Biochemist: The target is a glyoxalase/bleomycin resistance/extradiol dioxygenase family protein from Thalassospira marina.

Target sequence: MAHIEHVALWTRDLSASAEFWQHYFGAQLSPVYSSQNRPGYQSIFVSLEKDTRIELMTGPWVHQIQEFEFEGWSHIAISLGSELAVNDKAVELARAGFDVKGPRHTGDGYYEAVFIAPGNILVEILV

Starting minibinder: NYDPRTMTPGAKRKARREQQAEIDRYRRIAAGMPDSPKSEELRRRIRYAQQFVNNGNYRQAAKILKAIAELLQ

Predicted starting complex, target first:
């Protein structure tokens, strides 16, 4: 059966992005990979509790994104396993200055909060 | 008001300049602090604010900068 092994996100500051996931989500970080075929490309894998990973990538071609809604990617969703865990994480992120919307019960059956992670990554945290 | 839908190009340049100056000031404060959980958190938040400024997300950068000010109270 197919499963998502990882999602990949571009960032202009690889170490700051990786540190965010380590600090707030307890991620384990891979060693930095530096490509010899694409000078300046670097990546780090971020491993959370389950199998699915986040690949963070950077390179000199990574540009600022000005548009928030366009064809393609929208967001990622991170399950925290309980309403208590979602509530606690939302408070922690808000205290650090992230603009957290929710938590709330959604019309399609989730309990979730939403914020923008460093690198302008839209993130849902949910049950 | 940092709503990108209503900010003029001049307002964006002003916000970027002002937020960068604030980040630079906080960097100098952090450099003078002994290593501690507080100084580590300060440096972490400075890096997040810098990323948001670099990405043009001035609303989120402003919220991080406010959280930095509260940390330093």
């Amino acid at each position: 059966m197919a499963h998502i092994e990882h999602v990949a996100l571009w960032t202009r500051d690889l170490s700051a992005s990786a540190e965010f996931w380590q600090h707030y989500f307890g991620a384990q970080l891979s060693p930095v990979y530096s490509s010899q075929n694409r000078p300046g490309y670097q990546s780090i894998f971020v491993s959370l509790e389950k199998d699915t990973r986040i690949e963070l990538m950077t390179g000199p071609w990574v540009h600022q994104i000005q548009e928030f809604e366009f064809e393609g990617w929208s967001h990622i969703a991170i399950s925290l396993g309980s309403e208590l865990a979602v509530n606690d994480k939302a408070v922690e992120l808000a205290r650090a200055g992230f603009d957290v919307k929710g938590p709330r019960h959604t019309g399609d059956g989730y309990y979730e909060a939403v914020f923008i992670a460093p690198g302008n990554i839209l993130v849902e945290i949910l049950v | 008001n940092y709503d990108p839908r209503t900010m003029t190009p001049g307002a964006k340049r002003k916000a970027r300049r002002e937020q960068q100056a604030e980040i630079d000031r906080y960097r100098r404060i952090a450099a003078g602090m002994p290593d501690s959980p507080k100084s580590e958190e300060l440096r972490r938040r400075i890096r997040y604010a810098q990323q948001f400024v670099n990405n043009g997300n001035y609303r989120q950068a402003a919220k991080i900068l406010k959280a930095i000010a509260e940390l330093l109270q």

Structural biologist: None of these binders has been made or tested; all structures and outcomes are predictions.

Biochemist: In the binder's second helix, Arg45 touches target Ala96, while Tyr48 and Phe52 cover a hydrophobic patch around target Phe98 and Pro118. By your best estimate, does R45E+Y48R+F52V strengthen, weaken or preserve binding?

Structural biologist: It weakens it greatly, by this estimate, leaving no reliable placement on the target. Losing two aromatic rings is a plausible cause, though the mutations can't be separated.

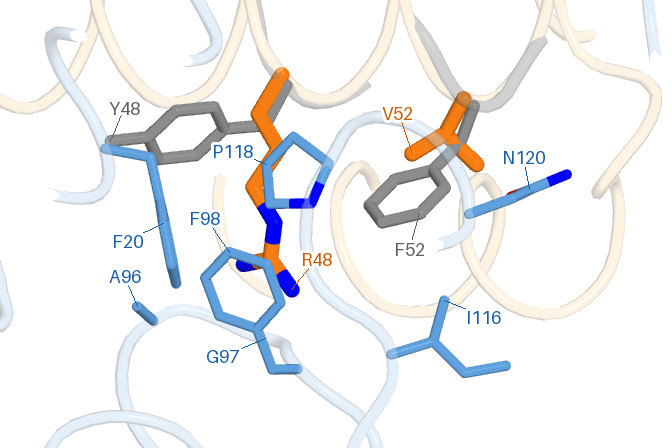
Y48R and F52V overlaid on the earlier pose near target Phe20, Phe98 and Pro118, with old side chains gray, new ones orange and target residues blue. Throughout, dashed lines are the polar contacts of just the one model drawn; the discussion ignores those that don't recur across predictions.

Biochemist: Binder Phe52 rests against target Phe98, Ile116, Ala117 and Pro118. What happens if we go with F52Q alone?

Structural biologist: Predicted binding gets much weaker, and no convincing complex forms. A polar amide probably suits that greasy surface poorly.

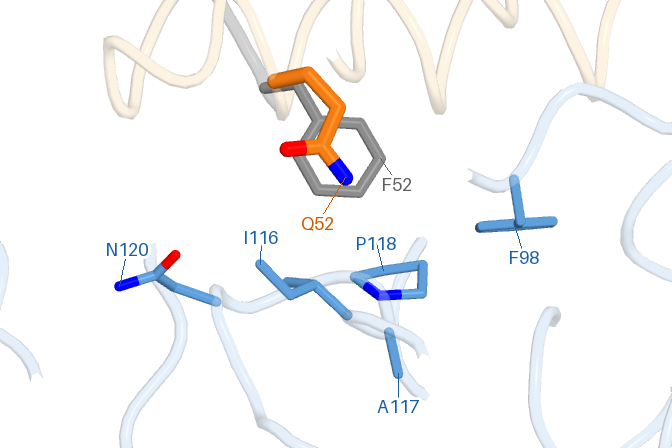
F52Q beside target Phe98, Ile116, Ala117 and Pro118.

Biochemist: Binder Arg45 meets target Ala96, and Arg47 forms a salt bridge with target Asp13 and a hydrogen bond to Ser15. What happens to binding in the R45E+R47N variant?

Structural biologist: It likely drops sharply, with the docking left uncertain. Removing positive charge near acidic target residues may contribute.

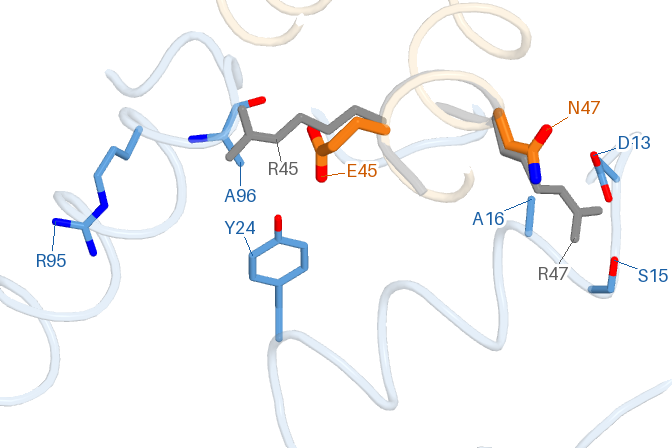
R47N and R45E overlaid on the earlier pose near target Asp13, Ser15 and Ala96.

Biochemist: Binder Arg44 lies against target His23, while Asn55 grazes the target around Asn120. Is R44K+N55Q predicted to be the better binder?

Structural biologist: No, predicted worse. The lysine hydrogen-bonds to target His23, and the glutamine to the backbone of target Gly119 and Asn120. Losses elsewhere, including binder Gln60's contacts with target Gly97 and Phe98, may offset that.

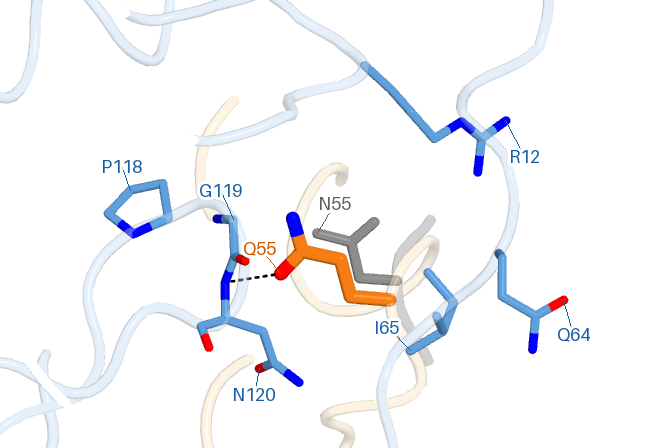
N55Q near target Ile65, Gly119 and Asn120.

Biochemist: Binder Glu41 skims target His23, Tyr24 and Ala96, beside the contacts made by binder Arg44 and Arg45. Should I prioritize E41N+R44V+R45I?

Structural biologist: No, deprioritize it; predicted binding falls steeply, with no dependable pose. Valine and isoleucine are short and beta-branched, so they may cost both reach and helix stability.

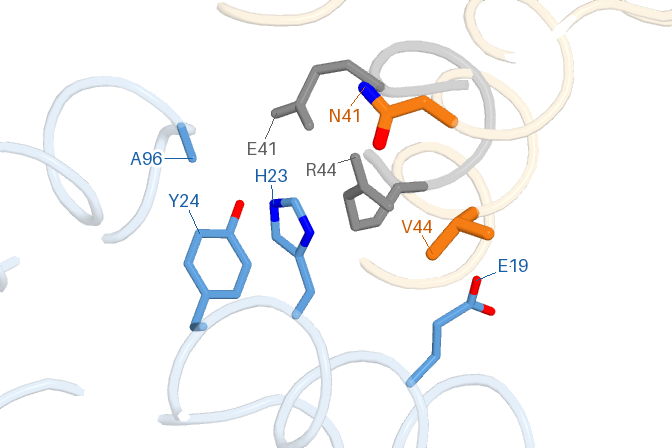
R44V and E41N near target Glu19, His23 and Tyr24.

Biochemist: Back to binder Phe52, on the target's Phe98 patch. Can F52L be regarded as beneficial?

Structural biologist: No, it is predicted to be highly detrimental, and the binder finds no clear position. Hydrophobicity alone seems insufficient; the ring's size and flat shape probably matter.

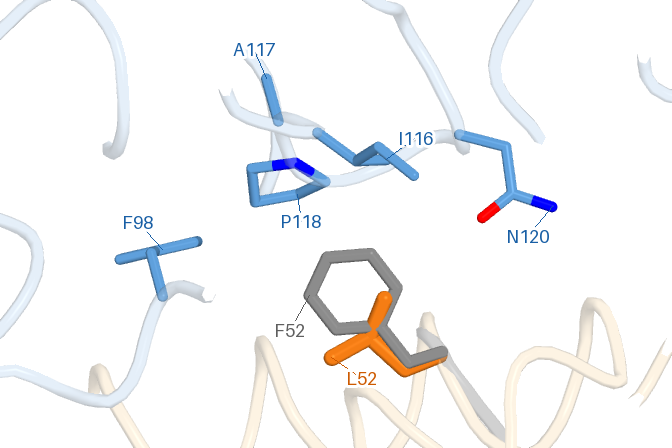
F52L overlaid on the earlier pose near target Phe98, Ile116 and Pro118.

Biochemist: Binder Asn55 only brushes target Arg12, Ile65, Gly119 and Asn120. Would you estimate that N55S strengthens, weakens or preserves binding?

Structural biologist: Strengthens, by this estimate. Serine settles against target Asn120, although binder Arg47 loses its bridge to target Asp13. A small polar group may fit better here. N55S is carried forward.

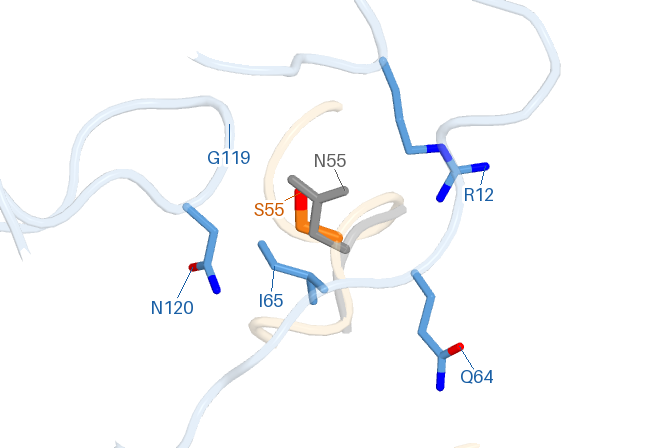
N55S near target Arg12, Ile65 and Asn120.

Biochemist: Binder Ser55 now touches target Asn120, while Glu41 and Ala67 hardly reach the target around Ala96. What happens if we go with E41F+S55T+A67P?

Structural biologist: Modelled binding gets weaker. Threonine adds contact with target Ile65, but the other two make no lasting contact, and hydrogen bonds to target Arg12 and Asn120 disappear. Proline may also disturb the third helix.

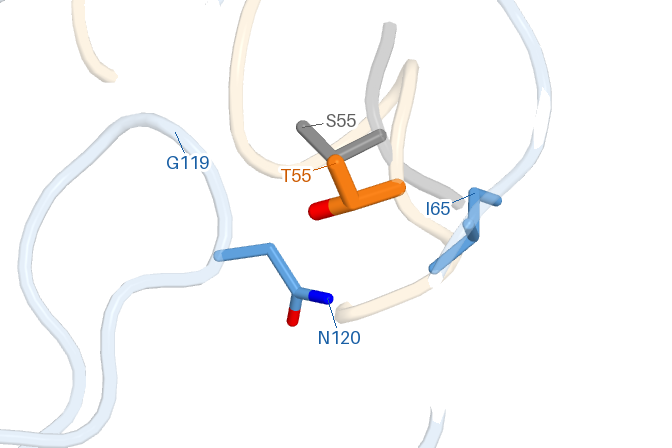
S55T beside target Ile65, Gly119 and Asn120.

Biochemist: Binder Arg44, Ser55 and Ala67 sit by target His23, Asn120 and Ala96, respectively. What happens to binding with R44K+S55G+A67G?

Structural biologist: It likely goes far down, and no trustworthy complex emerges. Two flexible glycines could loosen the helices, though the lysine may share the blame.

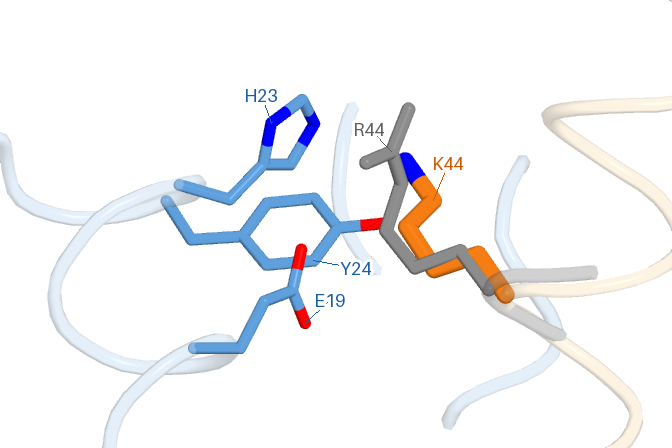
R44K near target Glu19, His23 and Tyr24.

Biochemist: R44A+F52I changes the binder residues touching target His23 and the Phe98 patch. Is it predicted to bind better?

Structural biologist: No, predicted far worse, without a settled pose. That fits a need for the ring at binder position 52, although Arg44 is lost too.

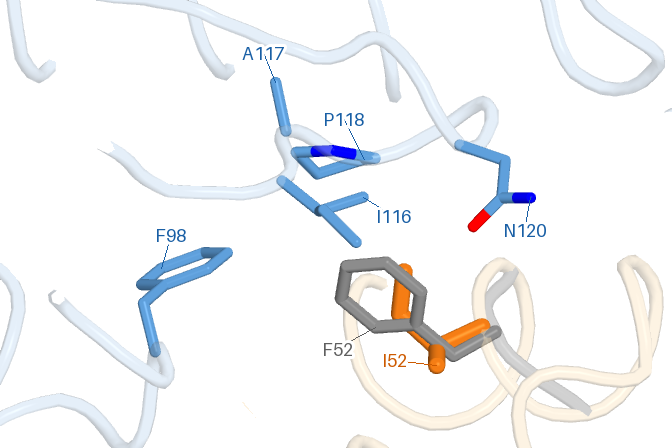
F52I overlaid on the earlier pose near target Phe98, Ile116 and Pro118.

Biochemist: Binder Arg5, in a loop, has no stable target contact; Lys63, in the third helix, forms a salt bridge with target Asp99. Should I prioritize R5K+K63G?

Structural biologist: Yes, prioritize it; predicted binding rises. Lys5 stays uninvolved and Gly63 scarcely meets the target, but binder Ile64 gains a backbone-to-backbone hydrogen bond with target Gly97, and binder Ala67 nestles against target Ala96. The helix may be reseating, as its Gln60 also changes partners. Both mutations are kept.

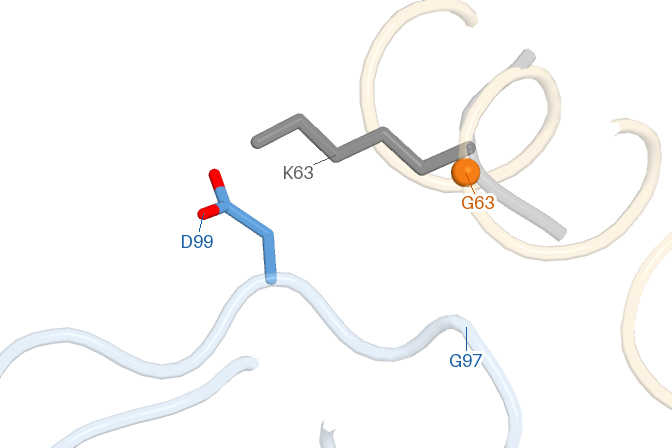
K63G near target Gly97 and Asp99.

Biochemist: Binder Glu41 now just brushes target His23 and Tyr24, as Arg47 does target Ala16. Can E41R+R47Y be regarded as beneficial?

Structural biologist: No, it is computed to be detrimental. The tyrosine leans on target Ala16, while the arginine finds no steady partner. Binder Arg59 ends up near target Lys101, which may add repulsion.

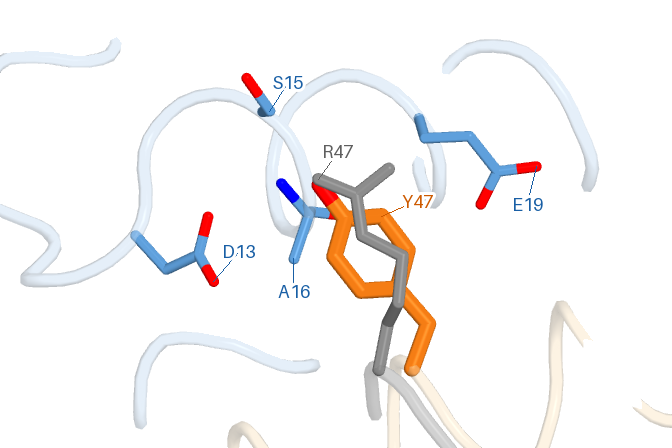
R47Y near target Asp13, Ala16 and Glu19.

Biochemist: Binder Arg44 touches target His23 and pairs with Glu19, whereas binder Arg47 has little contact and loop residue Pro4 none that lasts. What is your estimate for P4L+R44K+R47Y?

Structural biologist: It weakens binding greatly, by this estimate. The leucine stays uninvolved, the tyrosine meets target Ala16, and the lysine hydrogen-bonds to target His23 without the Glu19 salt bridge. These modest changes don't explain so large a drop.

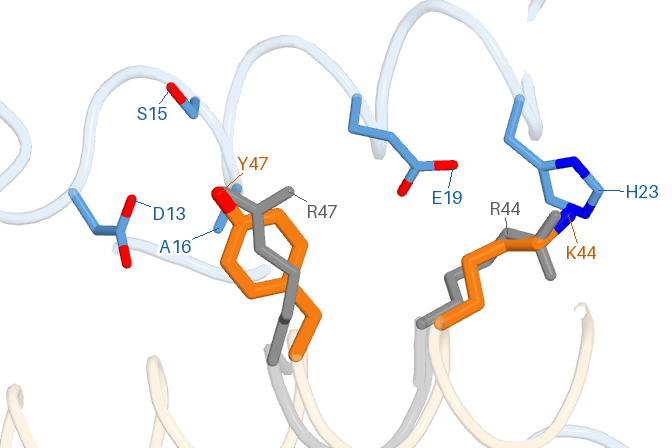
R44K and R47Y near target Ala16, Glu19 and His23.

Biochemist: Binder Arg45 grazes target Arg95 and Ala96; Tyr48 hydrogen-bonds to target Glu19 and contacts Phe20, Tyr24, Phe98 and Pro118. What happens if we go with R45L+Y48F?

Structural biologist: Nothing really; predicted binding is roughly unchanged. Leucine rests on target Ala96 and phenylalanine keeps the ring contacts, suggesting the hydroxyl is dispensable. The best design so far stands.

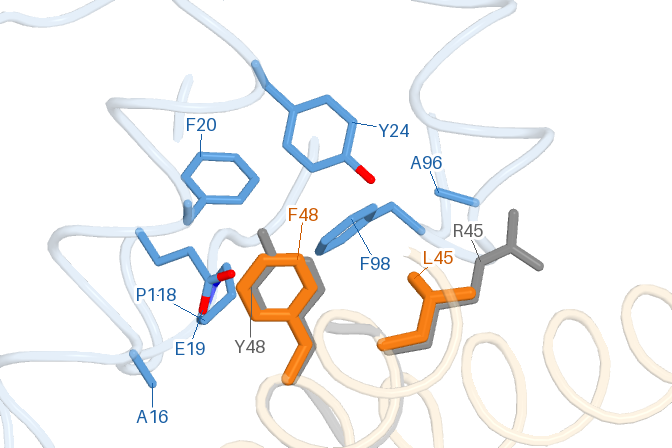
Y48F and R45L near target Phe20, Tyr24, Ala96 and Phe98.

Biochemist: Binder Arg45 and Arg47 make only glancing contacts, and Ala67 lies on target Ala96. What happens to binding in the R45K+R47Y+A67S variant?

Structural biologist: It likely stays put. Lysine touches target Ala96, serine hydrogen-bonds to that residue's backbone, and tyrosine meets target Ala16. These contacts apparently add little together, and the mutations aren't kept.

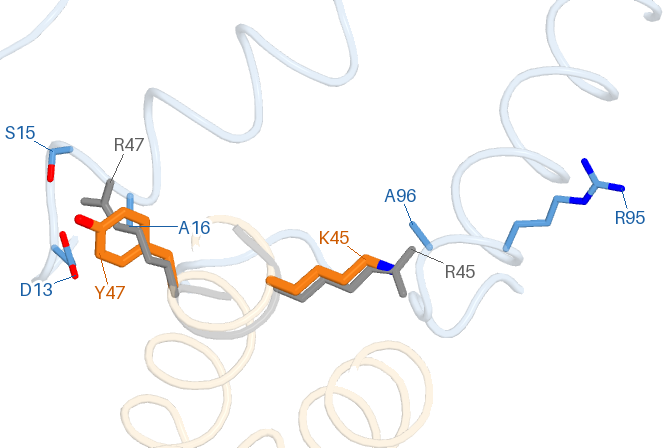
R47Y and R45K near target Ala16, Arg95 and Ala96.

Biochemist: Binder Gln51 touches target Asp13, Ala16 and Pro118 and hydrogen-bonds to Ser17. Combining a change there with the earlier pair, is R45L+Y48F+Q51Y predicted to bind better?

Structural biologist: Yes, predicted better. Tyr51 lies against target Arg12, Pro118 and Gly119, and hydrogen-bonds to the backbone of Gly119 and Asn120. Since the pair alone is neutral, Q51Y probably supplies the gain by reaching that backbone. All three are carried forward.

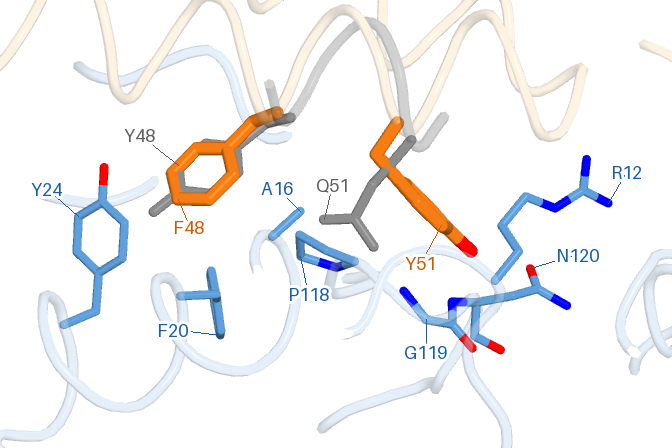
Q51Y and Y48F near target Arg12, Phe20, Pro118 and Gly119.

Biochemist: With binder Tyr51 on the target's Pro118 to Asn120 stretch, should I prioritize Y51D?

Structural biologist: No particular reason; predicted binding is about the same, so tyrosine stays. Despite the like charge of target Asp13 nearby, aspartate keeps the Pro118 contact and the Gly119 backbone bond. That bond may matter more than the ring.

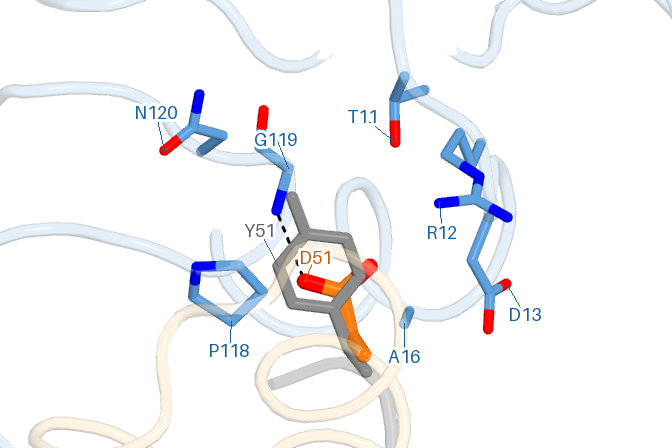
Y51D near target Asp13, Pro118 and Gly119.

Biochemist: Binder Arg44 contacts target Glu19 and His23, Arg47 now bridges to that glutamate, and Ile64 covers target Gly97 and Phe98. Can R44N+R47G+I64M be regarded as beneficial?

Structural biologist: No, it is expected to be detrimental. Methionine keeps isoleucine's contacts, but asparagine and glycine hardly reach the target. Losing the arginines' polar interactions is the likelier cause.

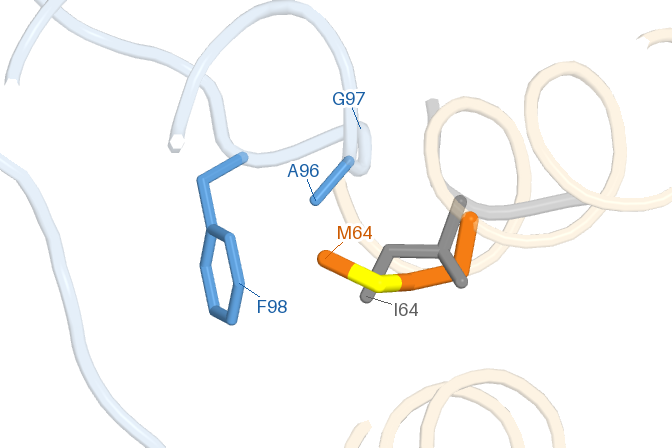
I64M beside target Ala96, Gly97 and Phe98.

Biochemist: Binder Phe48 sits among target Phe20, Tyr24 and Phe98, Tyr51 bonds to the target backbone, and Ala67 touches target Ala96. Does F48L+Y51F+A67L strengthen, weaken or preserve binding?

Structural biologist: It weakens it severely, by this estimate, and no credible arrangement remains. The lost ring at 48, lost hydroxyl at 51 and extra bulk at 67 could each contribute.

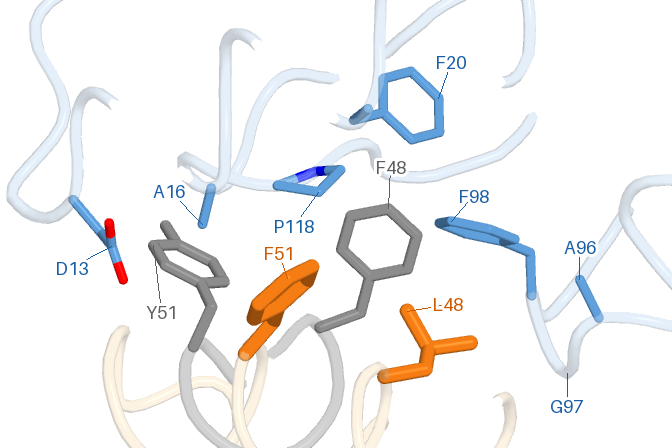
Y51F and F48L near target Ala16, Phe20, Phe98 and Pro118.

Biochemist: Which design comes out best overall?

Structural biologist: The one with R5K+R45L+Y48F+Q51Y+N55S+K63G. It is predicted to bind far better than the start, with a confidently modelled interface.

Its sequence: NYDPKTMTPGAKRKARREQQAEIDRYRRIAAGMPDSPKSEELRRLIRFAQYFVNSGNYRQAAGILKAIAELLQ

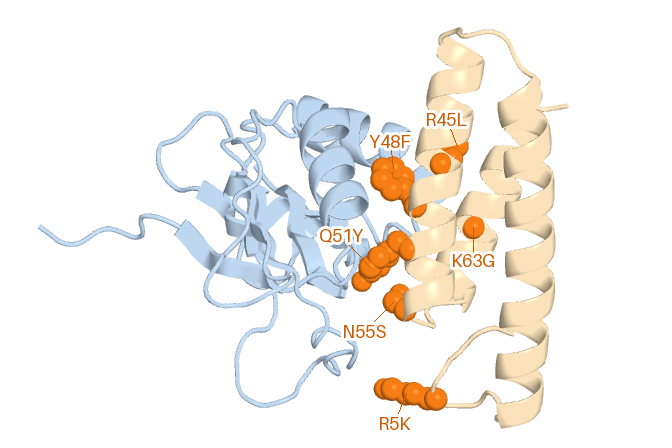
The final complex, with the target pale blue, the binder pale orange and side chains that differ from the start as orange spheres.

Biochemist: So what does this target want from a binder?

Structural biologist: The predictions favor aromatic rings at binder positions 48 and 52, covering the hydrophobic patch around target Phe98 and Pro118. Phe52 has the clearest support, since even leucine fails to replace it; position 48 accepts tyrosine or phenylalanine. Beside them, they favor a side chain at 51 that hydrogen-bonds to the target's Gly119 backbone, and a small serine at 55.

On one flank, binder Leu45, Ile64 and Ala67 lie along target Ala96 to Phe98, and Gly63 is favored, though seen only together with R5K. On the other, binder Arg44 and Arg47 reach target His23 and Glu19. Every design replacing Arg44 fares worse, though none changes it alone.

The predictions argue against removing either ring and, more tentatively, against shortening those arginines or putting proline or glycine at 67. Extra contacts alone don't guarantee better predicted binding.